Mutating a minibinder against a zinc ribbon domain-containing protein

The surface considered here belongs to a zinc ribbon domain-containing protein from Actinomycetes. It is built mostly from loops and short strands, and it mixes charged, polar and hydrophobic side chains. The binder is a helical protein of 65 residues.

Target sequence: MSGRERSYRYVGPVELKAAVRHGDGGRRIGSAADFGGWIVEQSAVELVEPFTFVVGMDGVLRLAPRRSEHVACAGGDVVLSAGEISFVREADRWTVSEVSNQSTGYCPDVASWVEVARALDAVGIRRPSGFTHEVVFRRCPDCQEHNIVREDDFVCVFCGSDLPAVWNVDPTA

Starting binder sequence: MSEEEREKKRKIRMDTIYKQMERMKNIRFGGGAEISFEEVLKMPLPEKFKEKLRELLRKYRELQQ

In silico complex, binder last:
Amino acid sequence: MSGRERSYRYVGPVELKAAVRHGDGGRRIGSAADFGGWIVEQSAVELVEPFTFVVGMDGVLRLAPRRSEHVACAGGDVVLSAGEISFVREADRWTVSEVSNQSTGYCPDVASWVEVARALDAVGIRRPSGFTHEVVFRRCPDCQEHNIVREDDFVCVFCGSDLPAVWNVDPTA
Amino acid sequence: MSEEEREKKRKIRMDTIYKQMERMKNIRFGGGAEISFEEVLKMPLPEKFKEKLRELLRKYRELQQ
């Protein structure tokens, strides 16, 4: 399994996935031209808040309005990463100001940054070296509930059992 | 463990539970919704969802005291 890229299936409420319609996917941003066309459509108010993003299985960034469901942004599909992203204009370039893997619907590992970086580099946006806000997701092996781990407190908030040291959210992986 | 370390862990645990409850709410109502956790429990939502939220609220309240 060395070198295998991890993908993330939707693990949120099934009714939210079921509500995704044909054509609901986020805006595909695969090039500087795609980004340029999309960014001019965004108002100053929209740019203050983070956008919803996924990186599809094609390695391409998709963007949707703030607080959009990640599963809708992904068109119901498996993703390489998911989270929230903000942009600022610095000098003559657009730059990613904040970016996280905060998606409880997909629970992507911090390691998924590799795919986010690749997708952003294809667009030509200046970006940080990693997620500016990292979210650590774990599934409790005893009660199966998904947890967000904070401050290295690897204890399930639901049942008190120990959480694994490595990402384990998708049981079929 | 010192009293200071115990208090720090308690606060981390409280914050973790609170953020988990917020995530559960935001999945159903979108981020920034002003509905309280108590109001969410009165909504016509799946009972398993409400049971999980009630348990987290109970744990949160216990740690406050």

All structures here are computed, and every statement about binding is a prediction drawn from a modeled interface, not a measurement. Each step mutates the best design so far, called the parent sequence. The starting design cannot be placed on the target with confidence.

The first step, I12M/D15T, is predicted to weaken binding. Both positions lie in the binder's first helix, where one hydrophobic side chain replaces another and a negative charge is removed. Neither design has a reliable pose, so contacts cannot explain the difference.

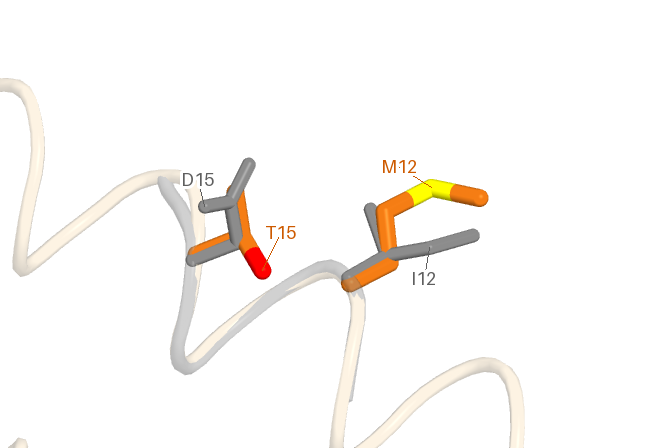
I12M/D15T, with the old binder laid onto the new pose and no target residue near enough to draw; in the close-ups, old side chains are gray, new ones orange and target residues blue. These views use one predicted model apiece and draw its polar contacts as dashes; the text goes by what most predictions agree on, which may be fewer bonds.

Following I12V/L56Q, the modeled complex shows impaired binding. The mutations shorten a side chain in the first helix and put a polar amide in place of a leucine in the third. The binder's position remains uncertain, and the starting design stays the parent sequence.

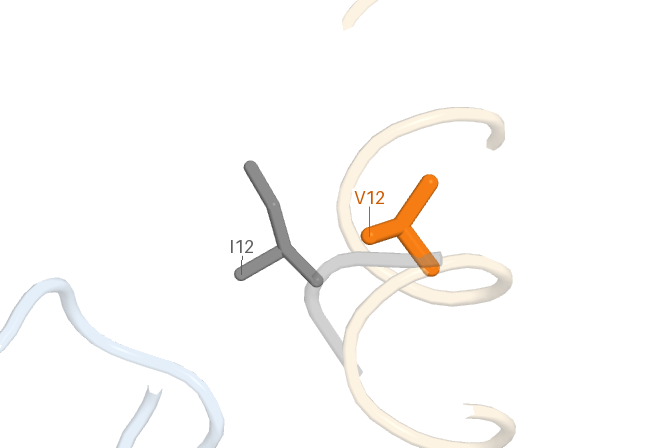
I12V, with the old binder laid onto the new pose and no target residue close enough to show.

With K19E, the binder is expected to bind much more strongly, and it gains a well-defined pose. The new glutamate in the first helix forms a salt bridge with target R150, hydrogen bonds to Q102 and rests against I148. A lysine would bring positive charge toward R150, so the reversal plausibly helps this helix settle. K19E is carried forward.

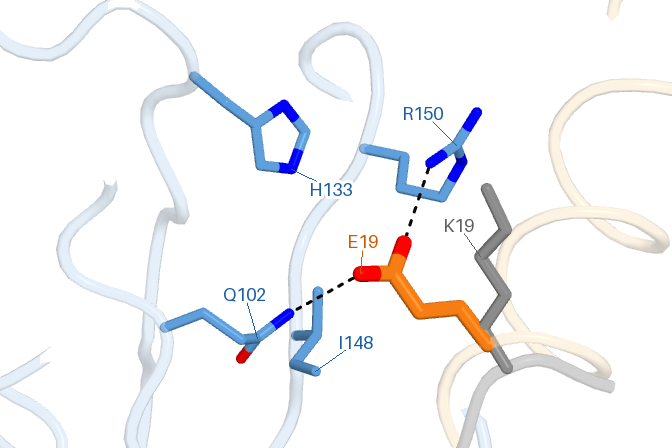
K19E with target Q102, H133, I148 and R150.

The double mutation D15E/Q20N is predicted to weaken binding greatly, and the pose becomes unreliable. In the parent sequence, D15 only grazes target R150. Its first-helix neighbor Q20 hydrogen bonds to the backbone of target H146 and I148 and lies against V157 and F158. Q20 has more to lose, although this step cannot separate the mutations.

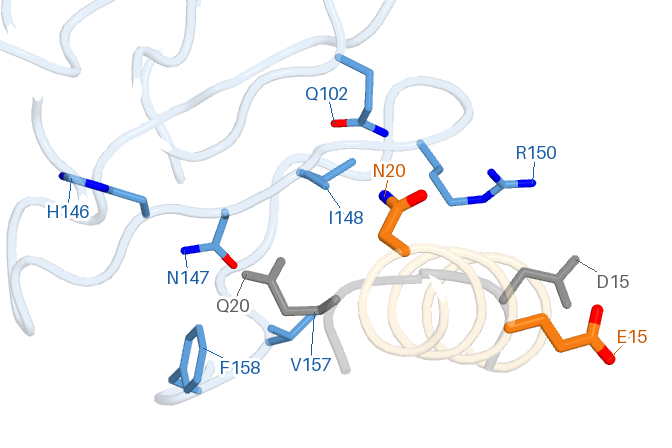
Q20N and D15E laid onto the earlier pose, with target Q102, H146, N147, I148, R150, V157 and F158.

After R13K/K52R, the modeled complex shows severely impaired binding. In the third helix, R52 keeps the lysine's salt bridge with target E145 and its contact with F158. In the first, K13 pairs with target D153 but gives up the arginine's contact with V155 and hydrogen bond to the C156 backbone. Binder I12 also loses target D153, and binder E19 its bond to Q102. Position 13 is the likelier cause, though it is not tested alone.

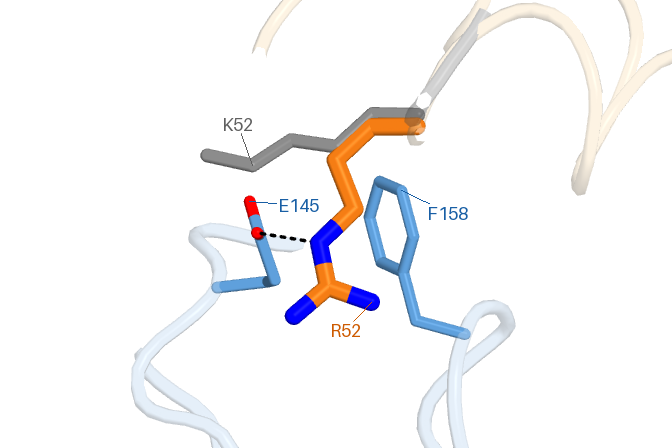
K52R with target E145 and F158.

If the binder carries Q20N alone, it is expected to bind far less strongly, again without a dependable pose. Asparagine has the same amide as glutamine but is one carbon shorter, probably too short to reach the backbone of target H146 and I148. This mutation is enough to account for the loss seen with D15E/Q20N.

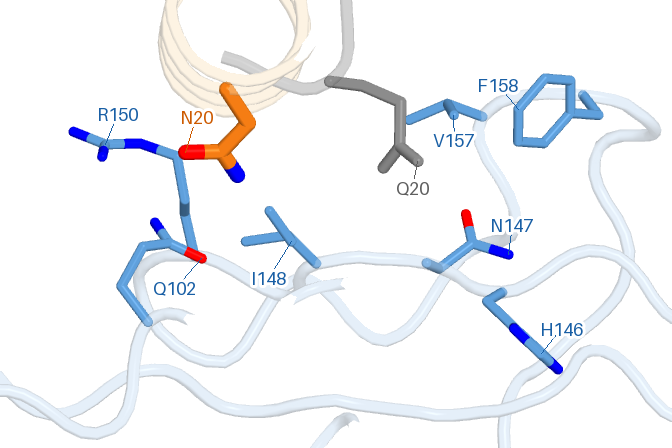
Q20N laid onto the earlier pose, with target Q102, H146, N147, I148, R150, V157 and F158.

I12N is predicted to leave binding about the same. The isoleucine sits against target E151 and D153, whereas the asparagine touches R150 and E151 and hydrogen bonds to the R150 backbone. Binder D15 also gains a salt bridge with R150, and binder K59 a contact with V157. This polar patch seems to accept either side chain, and the parent sequence keeps I12.

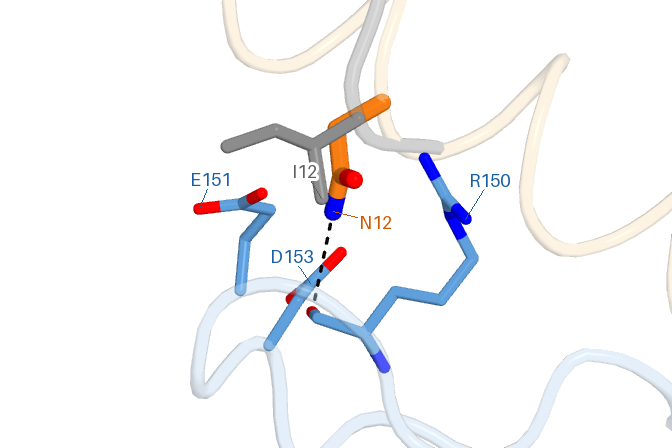
I12N with target R150, E151 and D153.

Following D15E/R23W, the modeled complex shows improved binding. The longer E15 forms a salt bridge with target R150, which the aspartate scarcely reached. Two turns along the helix, R23 lies against target Q102, T104 and I148; the tryptophan instead meets C107, F137, H146 and I148 and hydrogen bonds to the S103 backbone. Its large ring appears well suited to this partly hydrophobic patch.

Nearby, binder R13 gains a bond to the target V155 backbone and I27 reaches target T104. Binder E19 lies closer against R150 but loses its bond to Q102, and T16 leaves target V157. Neither mutation can be credited separately, and both enter the parent sequence.

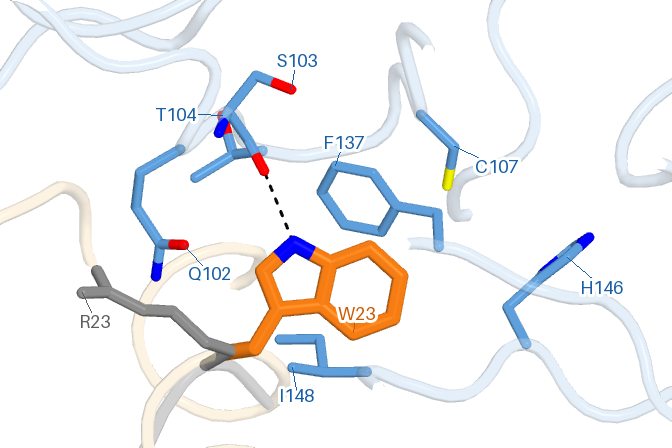
R23W with target Q102, S103, T104, C107, F137, H146 and I148.

With I17K, the binder is expected to bind much less strongly, and its placement becomes uncertain. I17, in the first helix, makes a hydrophobic contact with target V157. A lysine probably puts charge where it is poorly accommodated, and it may also disturb the binder's own packing.

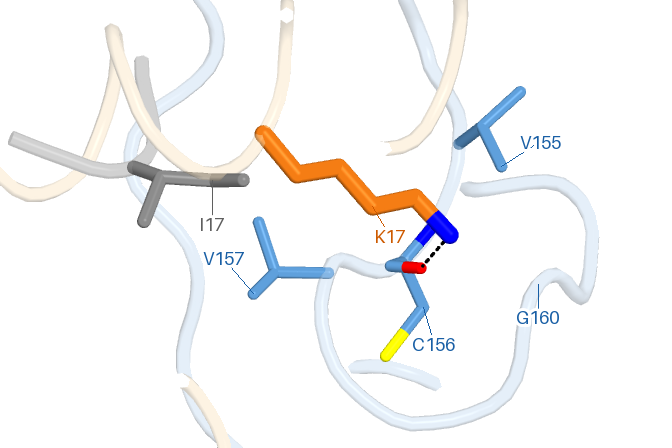
I17K with target V155, C156, V157 and G160.

K59F, in the third helix, is predicted to leave binding essentially unchanged. The lysine hydrogen bonds to the backbone of target V157 and F158, while the phenylalanine lies against F158. Nonpolar contact may compensate for the lost bonds. K59 is retained.

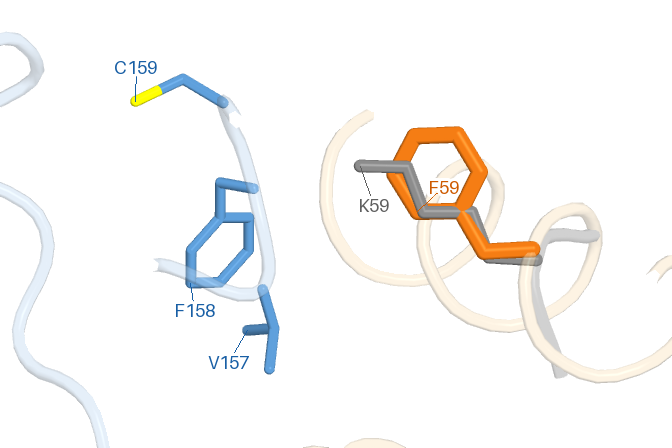
K59F with target V157, F158 and C159.

After E19K, the modeled complex shows roughly unchanged binding. The restored lysine still touches target R150 but loses the salt bridge and the I148 contact, and binder E15 no longer lies against R150. The opposite mutation had a large predicted effect earlier. Perhaps, with E15 and W23 present, the interface no longer depends on position 19. The parent sequence keeps E19.

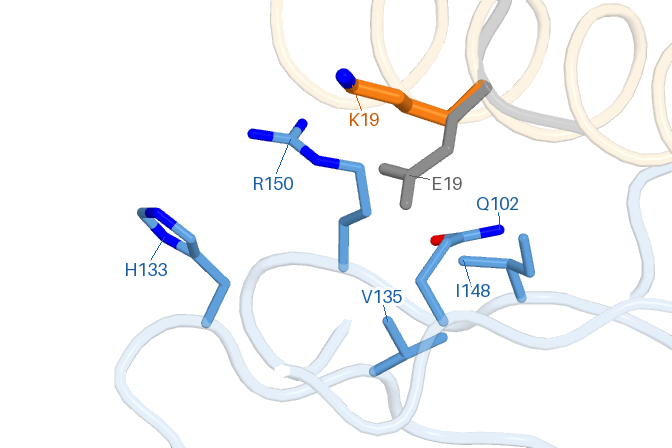
E19K with target Q102, H133, V135, I148 and R150.

If the binder carries F29M, it is expected to bind about as strongly. F29, late in the first helix, only brushes target E69. M29 hydrogen bonds to target R67 through its backbone, which needs no particular side chain, and binder W23 adds a contact with N147. The position appears peripheral, and F29 stays.

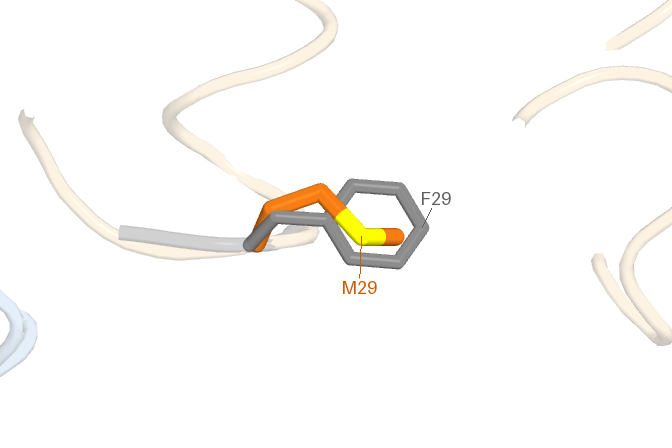
F29M, with no target residue near enough to draw.

Q20M/I27T is predicted to weaken binding sharply. M20 lies against target N147, I148, V157 and F158 but cannot make the glutamine's hydrogen bonds. The smaller T27 keeps only glancing contacts where isoleucine rests on target P13 and T104. Binder T16 gains contacts, but R13 and W23 lose their bonds to the target backbone, and binder E15 comes near the like charge of target E151. Either mutation may contribute, though the result fits a need for glutamine at position 20.

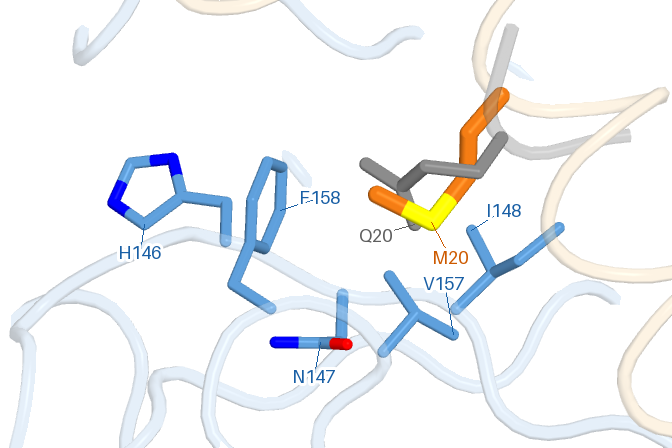
Q20M with target H146, N147, I148, V157 and F158.

Following E19T, the modeled complex shows little change in binding. Threonine keeps the contacts with target I148 and R150 without the salt bridge. Binder W23 gains a contact with N147, while binder E15 no longer lies against R150. As with lysine, the acid at position 19 seems dispensable in this parent sequence, which is kept.

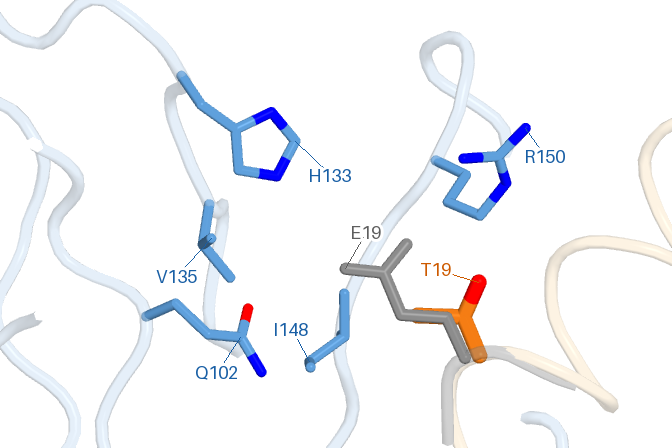
E19T with target Q102, H133, V135, I148 and R150.

With E15L, the binder is expected to bind far less strongly. Leucine still touches target R150 but cannot form a salt bridge. Binder I12 loses target D153, and W23 gains a contact with T104 but loses its bond to the S103 backbone. Although both acids pair with R150, the one at position 15 appears to matter more here.

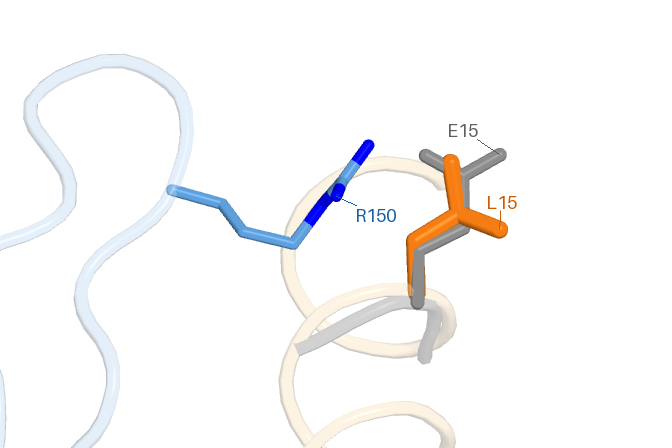
E15L with target R150.

R13W/Q20F is predicted to weaken binding greatly and leaves no trustworthy pose. In the parent sequence, R13 forms a salt bridge with target D153, hydrogen bonds to the V155 backbone and lies along V155 and V157, while Q20 bonds to the backbone of H146 and I148. Bulky aromatic rings are unlikely to reproduce these interactions, but their separate effects are unknown.

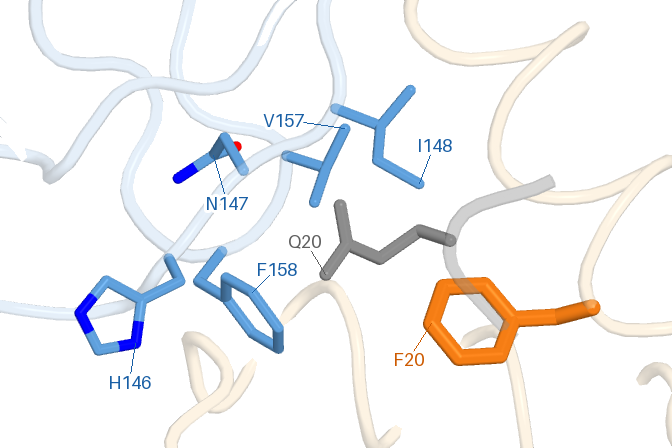
Q20F laid onto the earlier pose, with target H146, N147, I148, V157 and F158.

The best design overall carries D15E/K19E/R23W. It has a confidently modeled interface and is predicted to bind far more strongly than the starting design.

Final binder sequence: MSEEEREKKRKIRMETIYEQMEWMKNIRFGGGAEISFEEVLKMPLPEKFKEKLRELLRKYRELQQ

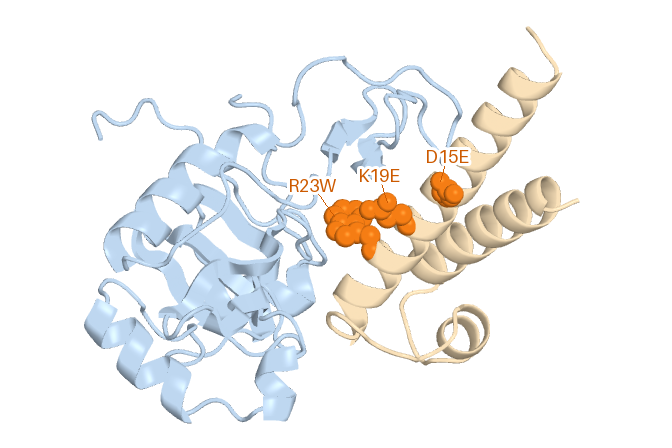
The final complex, with the target pale blue, the binder pale orange and the side chains that differ from the start as orange spheres.

The predictions favor a binder whose first helix lies along the target from H146 to F158. They favor glutamine at binder position 20 to reach the target backbone, isoleucine at 17 against V157, and glutamate at 15 paired with R150. Arginine at 13, facing target D153 and V155, and tryptophan at 23, against C107, F137, H146 and I148, also appear favorable, though both were changed only alongside other mutations. From the third helix, K52 pairs with target E145, and L56 covers V157 and F158.

Glutamate at binder position 19 helps establish the modeled pose but gives way to lysine or threonine once E15 and W23 are present. Positions 12, 29 and 59 each tolerate the one substitution tested alone there. The predictions argue against shortening Q20 or removing its amide, placing lysine at 17, or exchanging the acid at 15 for a hydrophobic side chain.